Researcher: Which surface of the target, a Sphaerotilaceae thioredoxin, does this minibinder cover?
Target: MKAVLEARNDSHAREVLALEDDRPTLVDFAATWCGPCQGLAPVLESFAQSRGDSLRVLKIDIDACPDLTREVGIRSVPTLLLVRNGEVLASRLGAASSGELGRFVDGVLA
Starting binder: GPDDPEYYQSPEFIEEYNRLMDRKMERYRELKASGKPLTPEQRREFFALAGEVYDEVARRIERRKQ

Here is the predicted structure of the unmutated complex.
């Protein structure tokens, strides 16, 4: 059972990011050709499972969601965003350990 | 340079980006702890789109090279 939600396309990604239910979303802009993205994927899955319902985790393939990727202005992968109620609260580049993910998320939400 | 897509994948750029964002988040937490609501200007600064942050970091790196 996977905790990380994968956006099917731009429309699906926008629907998830538009939610205004106070639950934050950790967003991973990634690509299949990106080595560091491959390394991040299992770490992100474990992190998502440990956070449960307190955090939504959404993976966006930049090639599957090109319009949203351009609008956000993504220029490197992986790029992590923290979004809540339609607002980008923070961003970070590159792969991350579970500890770094925790600090990223908790540093903004606490 | 900033016109090269590989520029934004470089370790130097990634480190500078993350350092800038760490500083912004430290300041955000300090302001939040003060109890004062954020001004509209502060909200724009702290909640900038990723593209705007990329541009700011690139400007800082390029300024140092002069």
């Amino acid at each position: 059972m996977k905790a990380v939600l994968e956006a099917r396309n731009d429309s699906h990604a926008r629907e998830v990011l538009a939610l205004e239910d106070d639950r934050p979303t950790l967003v991973d802009f990634a690509a299949t050709w990106c080595g560091p993205c491959q390394g991040l994927a299992p770490v992100l899955e474990s992190f998502a499972q440990s956070r449960g319902d307190s955090l939504r985790v959404l993976k966006i393939d930049i090639d599957a969601c090109p319009d949203l990727t351009r609008e956000v202005g993504i220029r490197s992968v992986p790029t992590l965003l923290l979004v809540r109620n339609g607002e980008v609260l923070a961003s970070r580049l590159g792969a991350a350990s579970s500890g770094e993910l925790g600090r990223f998320v908790d540093g903004v939400l606490a | 340079g900033p016109d090269d897509p590989e520029y934004y994948q470089s370790p130097e750029f990634i480190e500078e980006y993350n350092r800038l964002m760490d500083r912004k988040m430290e300041r955000y937490r300090e302001l939040k702890a003060s109890g004062k609501p954020l001004t509209p200007e502060q909200r724009r600064e702290f909640f900038a789109l990723a593209g705007e942050v990329y541009d700011e970091v690139a400007r800082r790196i390029e300024r140092r090279k002069q």

Modeller: It covers the target's loop around Arg75 and the strand running through Ser91 to Leu93. Every structure and binding change here is a computational prediction, not an observation.

Researcher: The first trial makes A50L and Y54F in binder helix 4. Are they beneficial?

Modeller: Yes, predicted binding improves, and this becomes the incumbent, the design later trials build on. Ala50 had no steady contact, whereas Leu50 packs against target Val72, Ile74 and Leu81. Phe54 gives up tyrosine's hydrogen bond to the target's Arg75 backbone but still lies against Arg75 and Leu93, adding Ser76. Burying more nonpolar surface probably helps, though neither mutation is isolated.

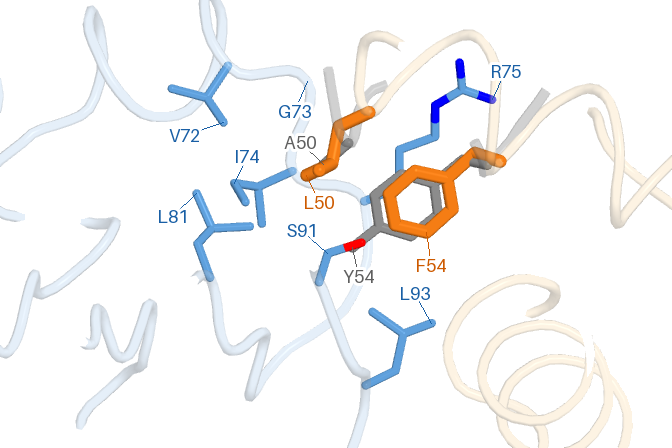
A50L and Y54F near Val72, Ile74, Arg75 and Leu81, with old side chains gray, new ones orange and target residues blue. In every panel, a dashed line is a polar contact in that particular model; the discussion ignores those that don't recur across predictions.

Researcher: What is the net effect of R43Q in helix 3 with D55K in helix 4?

Modeller: A predicted loss in binding. Arg43 formed a salt bridge with target Glu87, and Asp55 with target Arg75. Neither replacement holds a steady contact, and lysine may also repel Arg75.

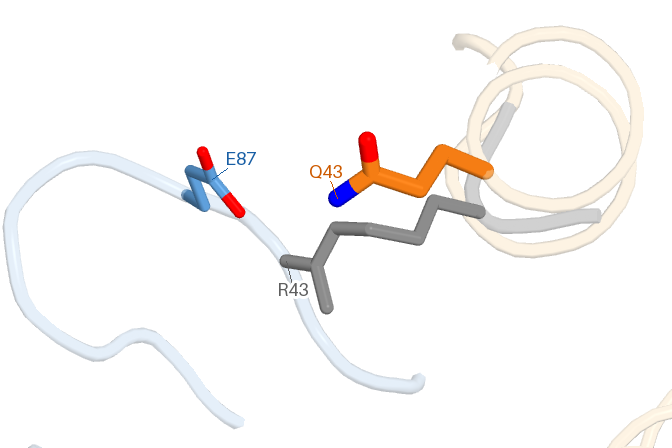
R43Q beside target Glu87.

Researcher: Does Y8K in helix 1 with N18F in helix 2 outperform the incumbent?

Modeller: No, it is predicted to do far worse, and cannot be placed reliably on the target. Tyr8 had hydrogen-bonded to target Arg75 and Ser76, and Asn18 to the Leu93 backbone. Lysine may be unwelcome beside arginine, and phenylalanine cannot replace an amide's hydrogen bond.

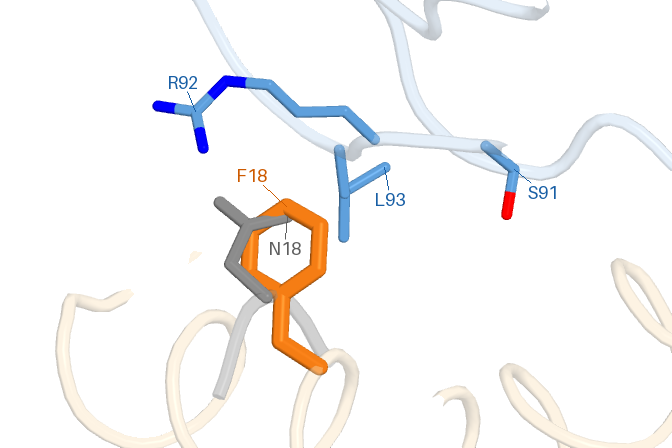
N18F beside target Ser91, Arg92 and Leu93.

Researcher: Are L50P and F54Y in helix 4 beneficial?

Modeller: No, they are predicted to be highly detrimental. Pro50 retains only Val72 from leucine's target patch. Tyr54 hydrogen-bonds to target Thr79 and the Ser76 backbone, but the binder shifts, breaking hydrogen bonds from its Tyr8 and Gln9. Proline may distort the helix.

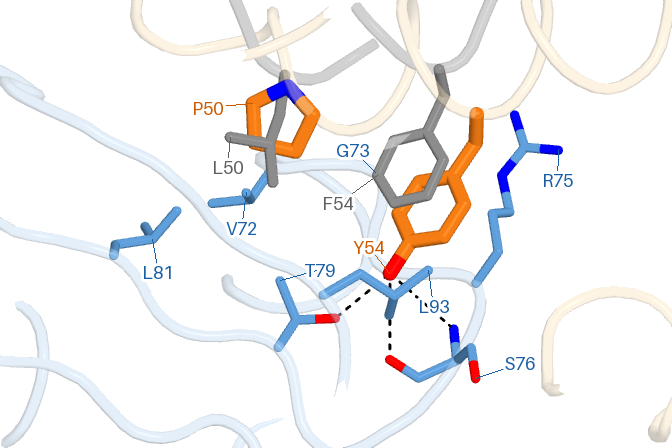
L50P and F54Y near target Val72, Ser76 and Thr79.

Researcher: What is the net effect of N18H alone?

Modeller: A large predicted loss. Histidine keeps the hydrogen bond to the target's Leu93 backbone but no longer packs against that residue. The binder moves, and Tyr8 and Gln9 lose hydrogen bonds to the target loop. The site seems to suit asparagine's compact shape.

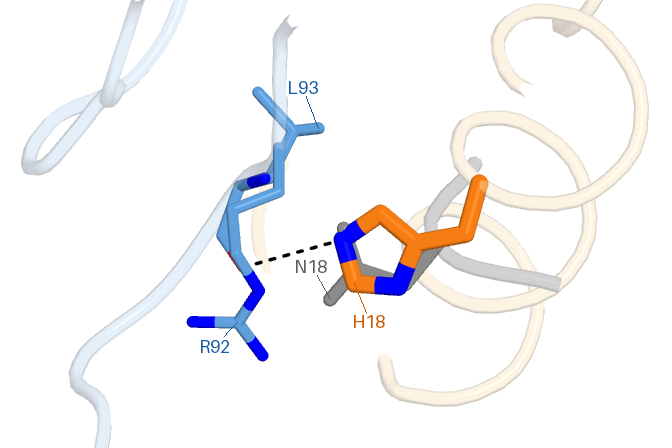
N18H beside target Arg92 and Leu93.

Researcher: Does L50G with F54M outperform the incumbent?

Modeller: No, it underperforms in the prediction. Gly50 only grazes target Val72 and Gly73, while Met54 keeps Arg75 and Leu93 but loses Ser76. Leaving the nonpolar patch uncovered and loosening the helix with glycine could both contribute.

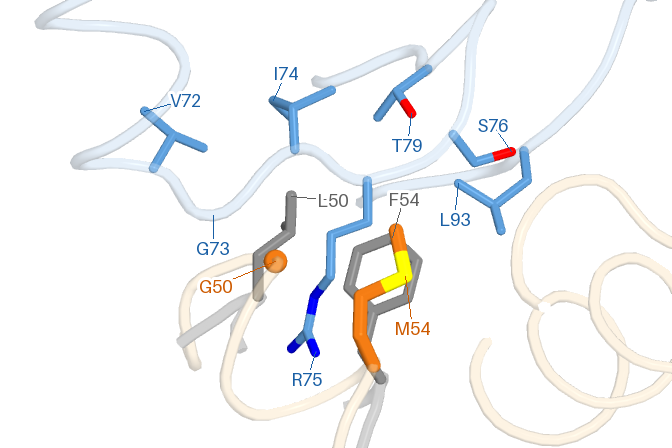
L50G and F54M near target Val72, Arg75 and Leu93.

Researcher: Are I14M and R29L in helix 2 beneficial?

Modeller: No, they are computed to be about neutral, so the incumbent stays. Methionine rests on target Leu93 as isoleucine did, a like-for-like nonpolar exchange. Leu29 only brushes target Gly107, suggesting that arginine's packing there matters little.

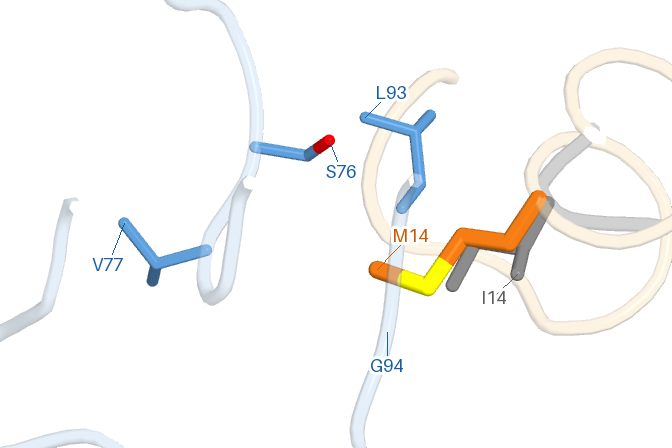
I14M near target Val77, Leu93 and Gly94.

Researcher: What is the net effect of P5Y in helix 1 with F54Y?

Modeller: A predicted loss. Pro5 hardly reached target Arg75, whereas Tyr5 contacts Trp33, Ile62 and the loop. Tyr54 regains its bond to the Arg75 backbone, but leaves Ser76, and binder Gly51 loses its own bond to Arg75. Burying the hydroxyl may be costly, though Tyr5 could be responsible instead.

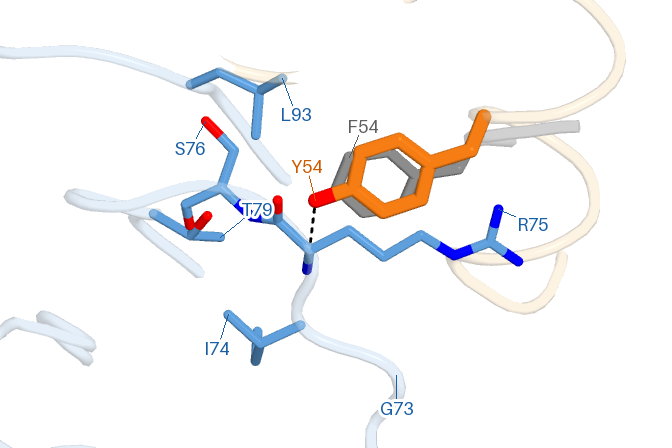
F54Y near target Arg75, Ser76 and Leu93.

Researcher: Does Y17R in helix 2 with F46L in helix 3 outperform the incumbent?

Modeller: No, it is expected to bind far less well. Tyr17 lay along target Ser91, Arg92 and Leu93. Arginine keeps the Ser91 hydrogen bond but packs only against Leu93, and the binder shifts. Leu46 meets target Val88, where phenylalanine just skimmed Leu89. Losing tyrosine's flat ring is a plausible cause.

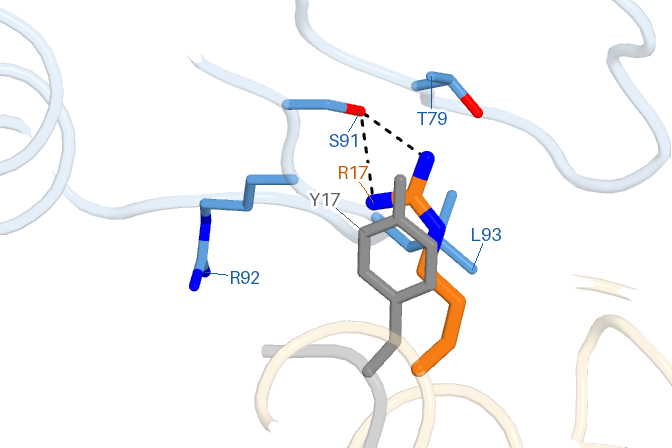
Y17R beside target Ser91, Arg92 and Leu93.

Researcher: Are Y17H and M21H in helix 2 beneficial?

Modeller: No, predicted binding falls sharply. His17 retains the bond to target Ser91 but loses Arg92. His21 packs against Ala90 and Ser91, which methionine scarcely met, and bonds to the Ser91 backbone. These additions apparently cannot offset the smaller ring at 17, or themselves crowd the strand.

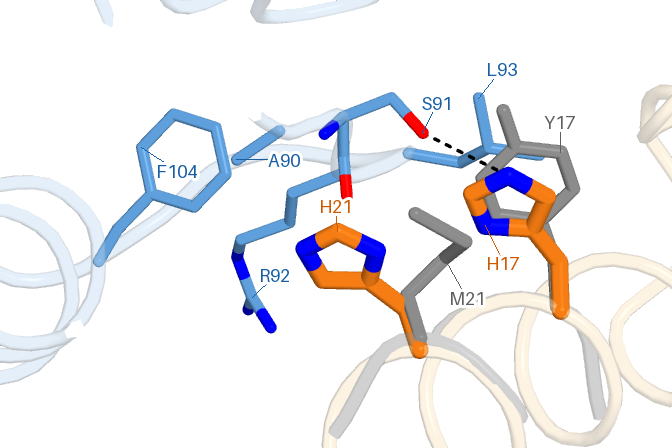
Y17H and M21H along target Ala90 to Leu93.

Researcher: What is the net effect of L50P by itself?

Modeller: A predicted loss, milder than alongside F54Y. Target Ile74 and Leu81 lose their partner, the binder shifts, and Tyr8 and Gln9 again lose hydrogen bonds. Proline alone is enough for this, probably because it is short and lacks the backbone NH a helix uses.

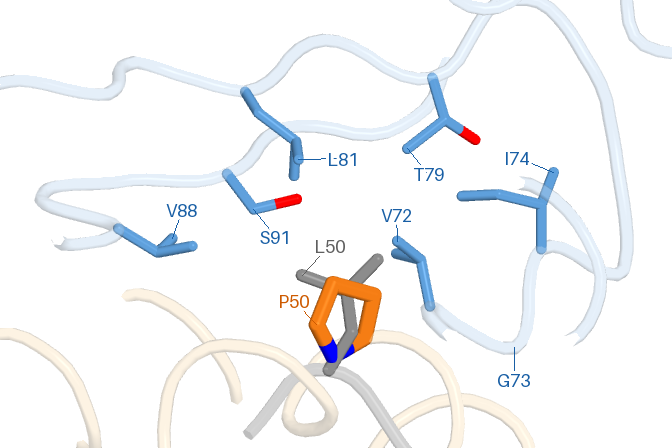
L50P near target Val72, Ile74 and Leu81.

Researcher: Does Y17L outperform the incumbent?

Modeller: No, it is predicted to fare far worse, with no trustworthy binding arrangement. Leucine has neither the hydroxyl that bonded to target Ser91 nor the ring that covered the strand. Since arginine and histidine kept that bond in designs that also fared badly, tyrosine's shape probably matters too.

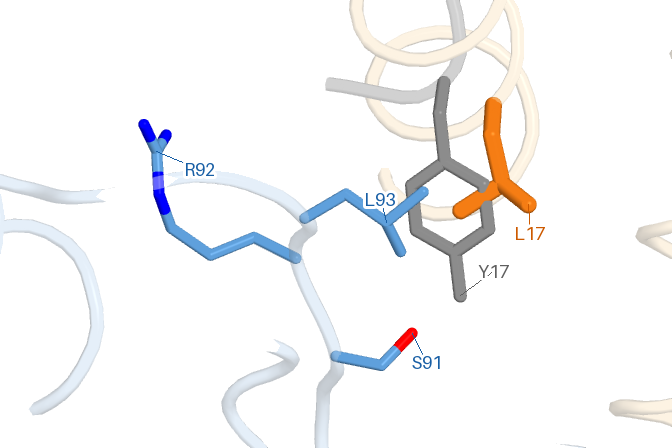
Y17L beside target Ser91, Arg92 and Leu93.

Researcher: Is M21E in helix 2 beneficial?

Modeller: Yes, predicted binding improves, and this is the new incumbent. Methionine grazed target Ala90 and Ser91, and glutamate grazes only Ser91. Binder Tyr17 and Tyr28 even lose some packing, so the contacts do not explain the gain. A charged side chain may simply suit this edge position.

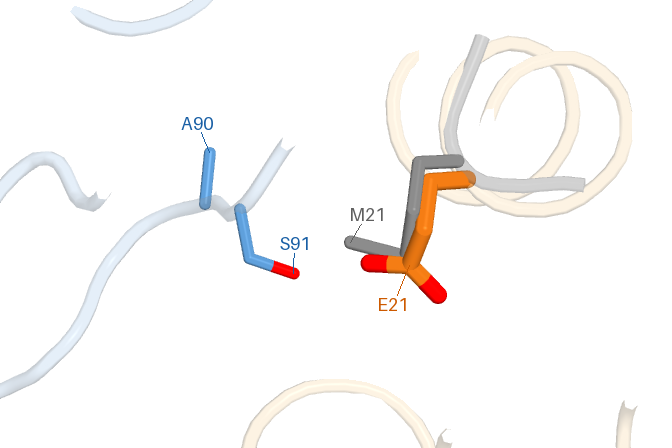
M21E beside target Ala90 and Ser91.

Researcher: What is the net effect of M25N, one helical turn along?

Modeller: Essentially none is predicted, so the incumbent stands. Asparagine rests against target Val108 as methionine did, and binder Glu21 gains a hydrogen bond to target Ser91. This position seems not to need a long nonpolar side chain.

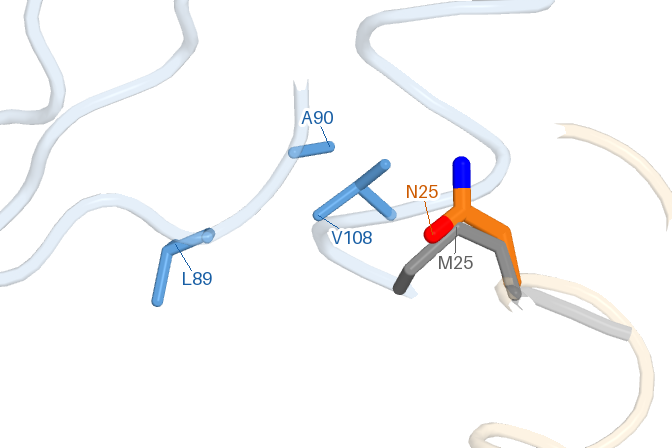
M25N near target Leu89, Ala90 and Val108.

Researcher: Does L50F outperform the incumbent?

Modeller: No, it falls far short in the prediction. Phenylalanine keeps leucine's target partners and adds Gly73, Thr79 and Ser91. The contacts alone do not explain the loss, but the rigid ring may overfill a space that leucine fits.

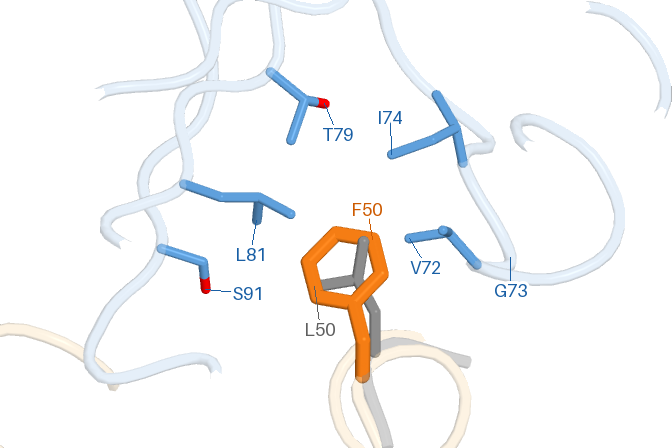
L50F among target Val72, Ile74, Thr79, Leu81 and Ser91.

Researcher: Are E21W and L50P beneficial?

Modeller: No, the predicted harm is large. Trp21 spreads over target Val88, Ala90 and Ser91, far beyond glutamate's reach, while Pro50 loses Ile74. The binder shifts, and its Tyr8 lets go of target Arg75 and Ser76. Proline was already harmful alone, so tryptophan's share is uncertain.

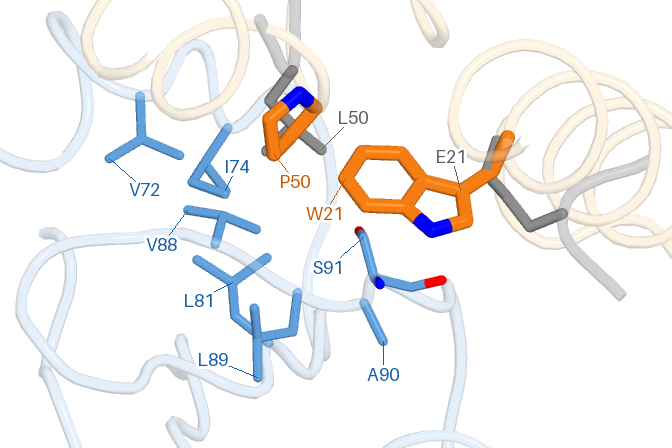
E21W and L50P near target Val72, Leu81, Val88 and Ser91.

Researcher: Which design is best overall, and what does this target want?

Modeller: The best carries A50L, Y54F and M21E, and is predicted to bind far better than the start, with a confidently modelled interface.
Final binder: GPDDPEYYQSPEFIEEYNRLEDRKMERYRELKASGKPLTPEQRREFFALLGEVFDEVARRIERRKQ

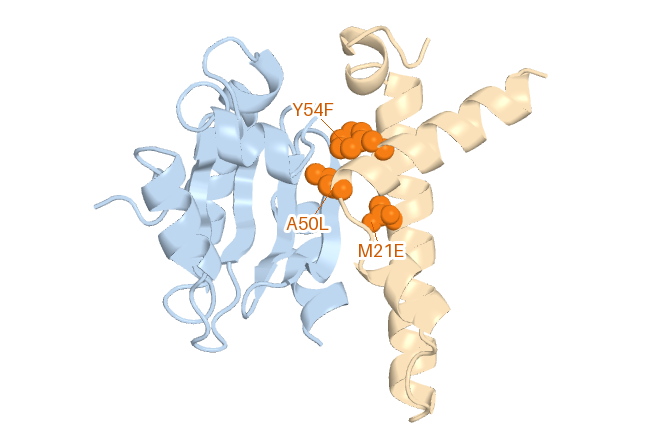
The final complex, with the target pale blue, the binder pale orange and side chains that differ from the start as orange spheres.

At the target's loop, the predictions favor hydrogen bonds from binder Tyr8 and Gln9, Phe54 against Arg75, and an acidic Asp55 opposite that arginine. Along the strand they favor Tyr17's ring and hydroxyl, a compact Asn18 bonding to the Leu93 backbone, and glutamate at 21. The patch of target Val72, Ile74 and Leu81 is best served by leucine at 50.

Binder positions 14, 25 and 29 appear more tolerant. The predictions argue against proline or phenylalanine at 50 and against replacing Tyr17 or Asn18. From paired mutations only, they also disfavor glycine at 50 and lysine near target Arg75. Extra contacts are a poor guide, especially when they come with a shift that pulls helix 1 off the loop.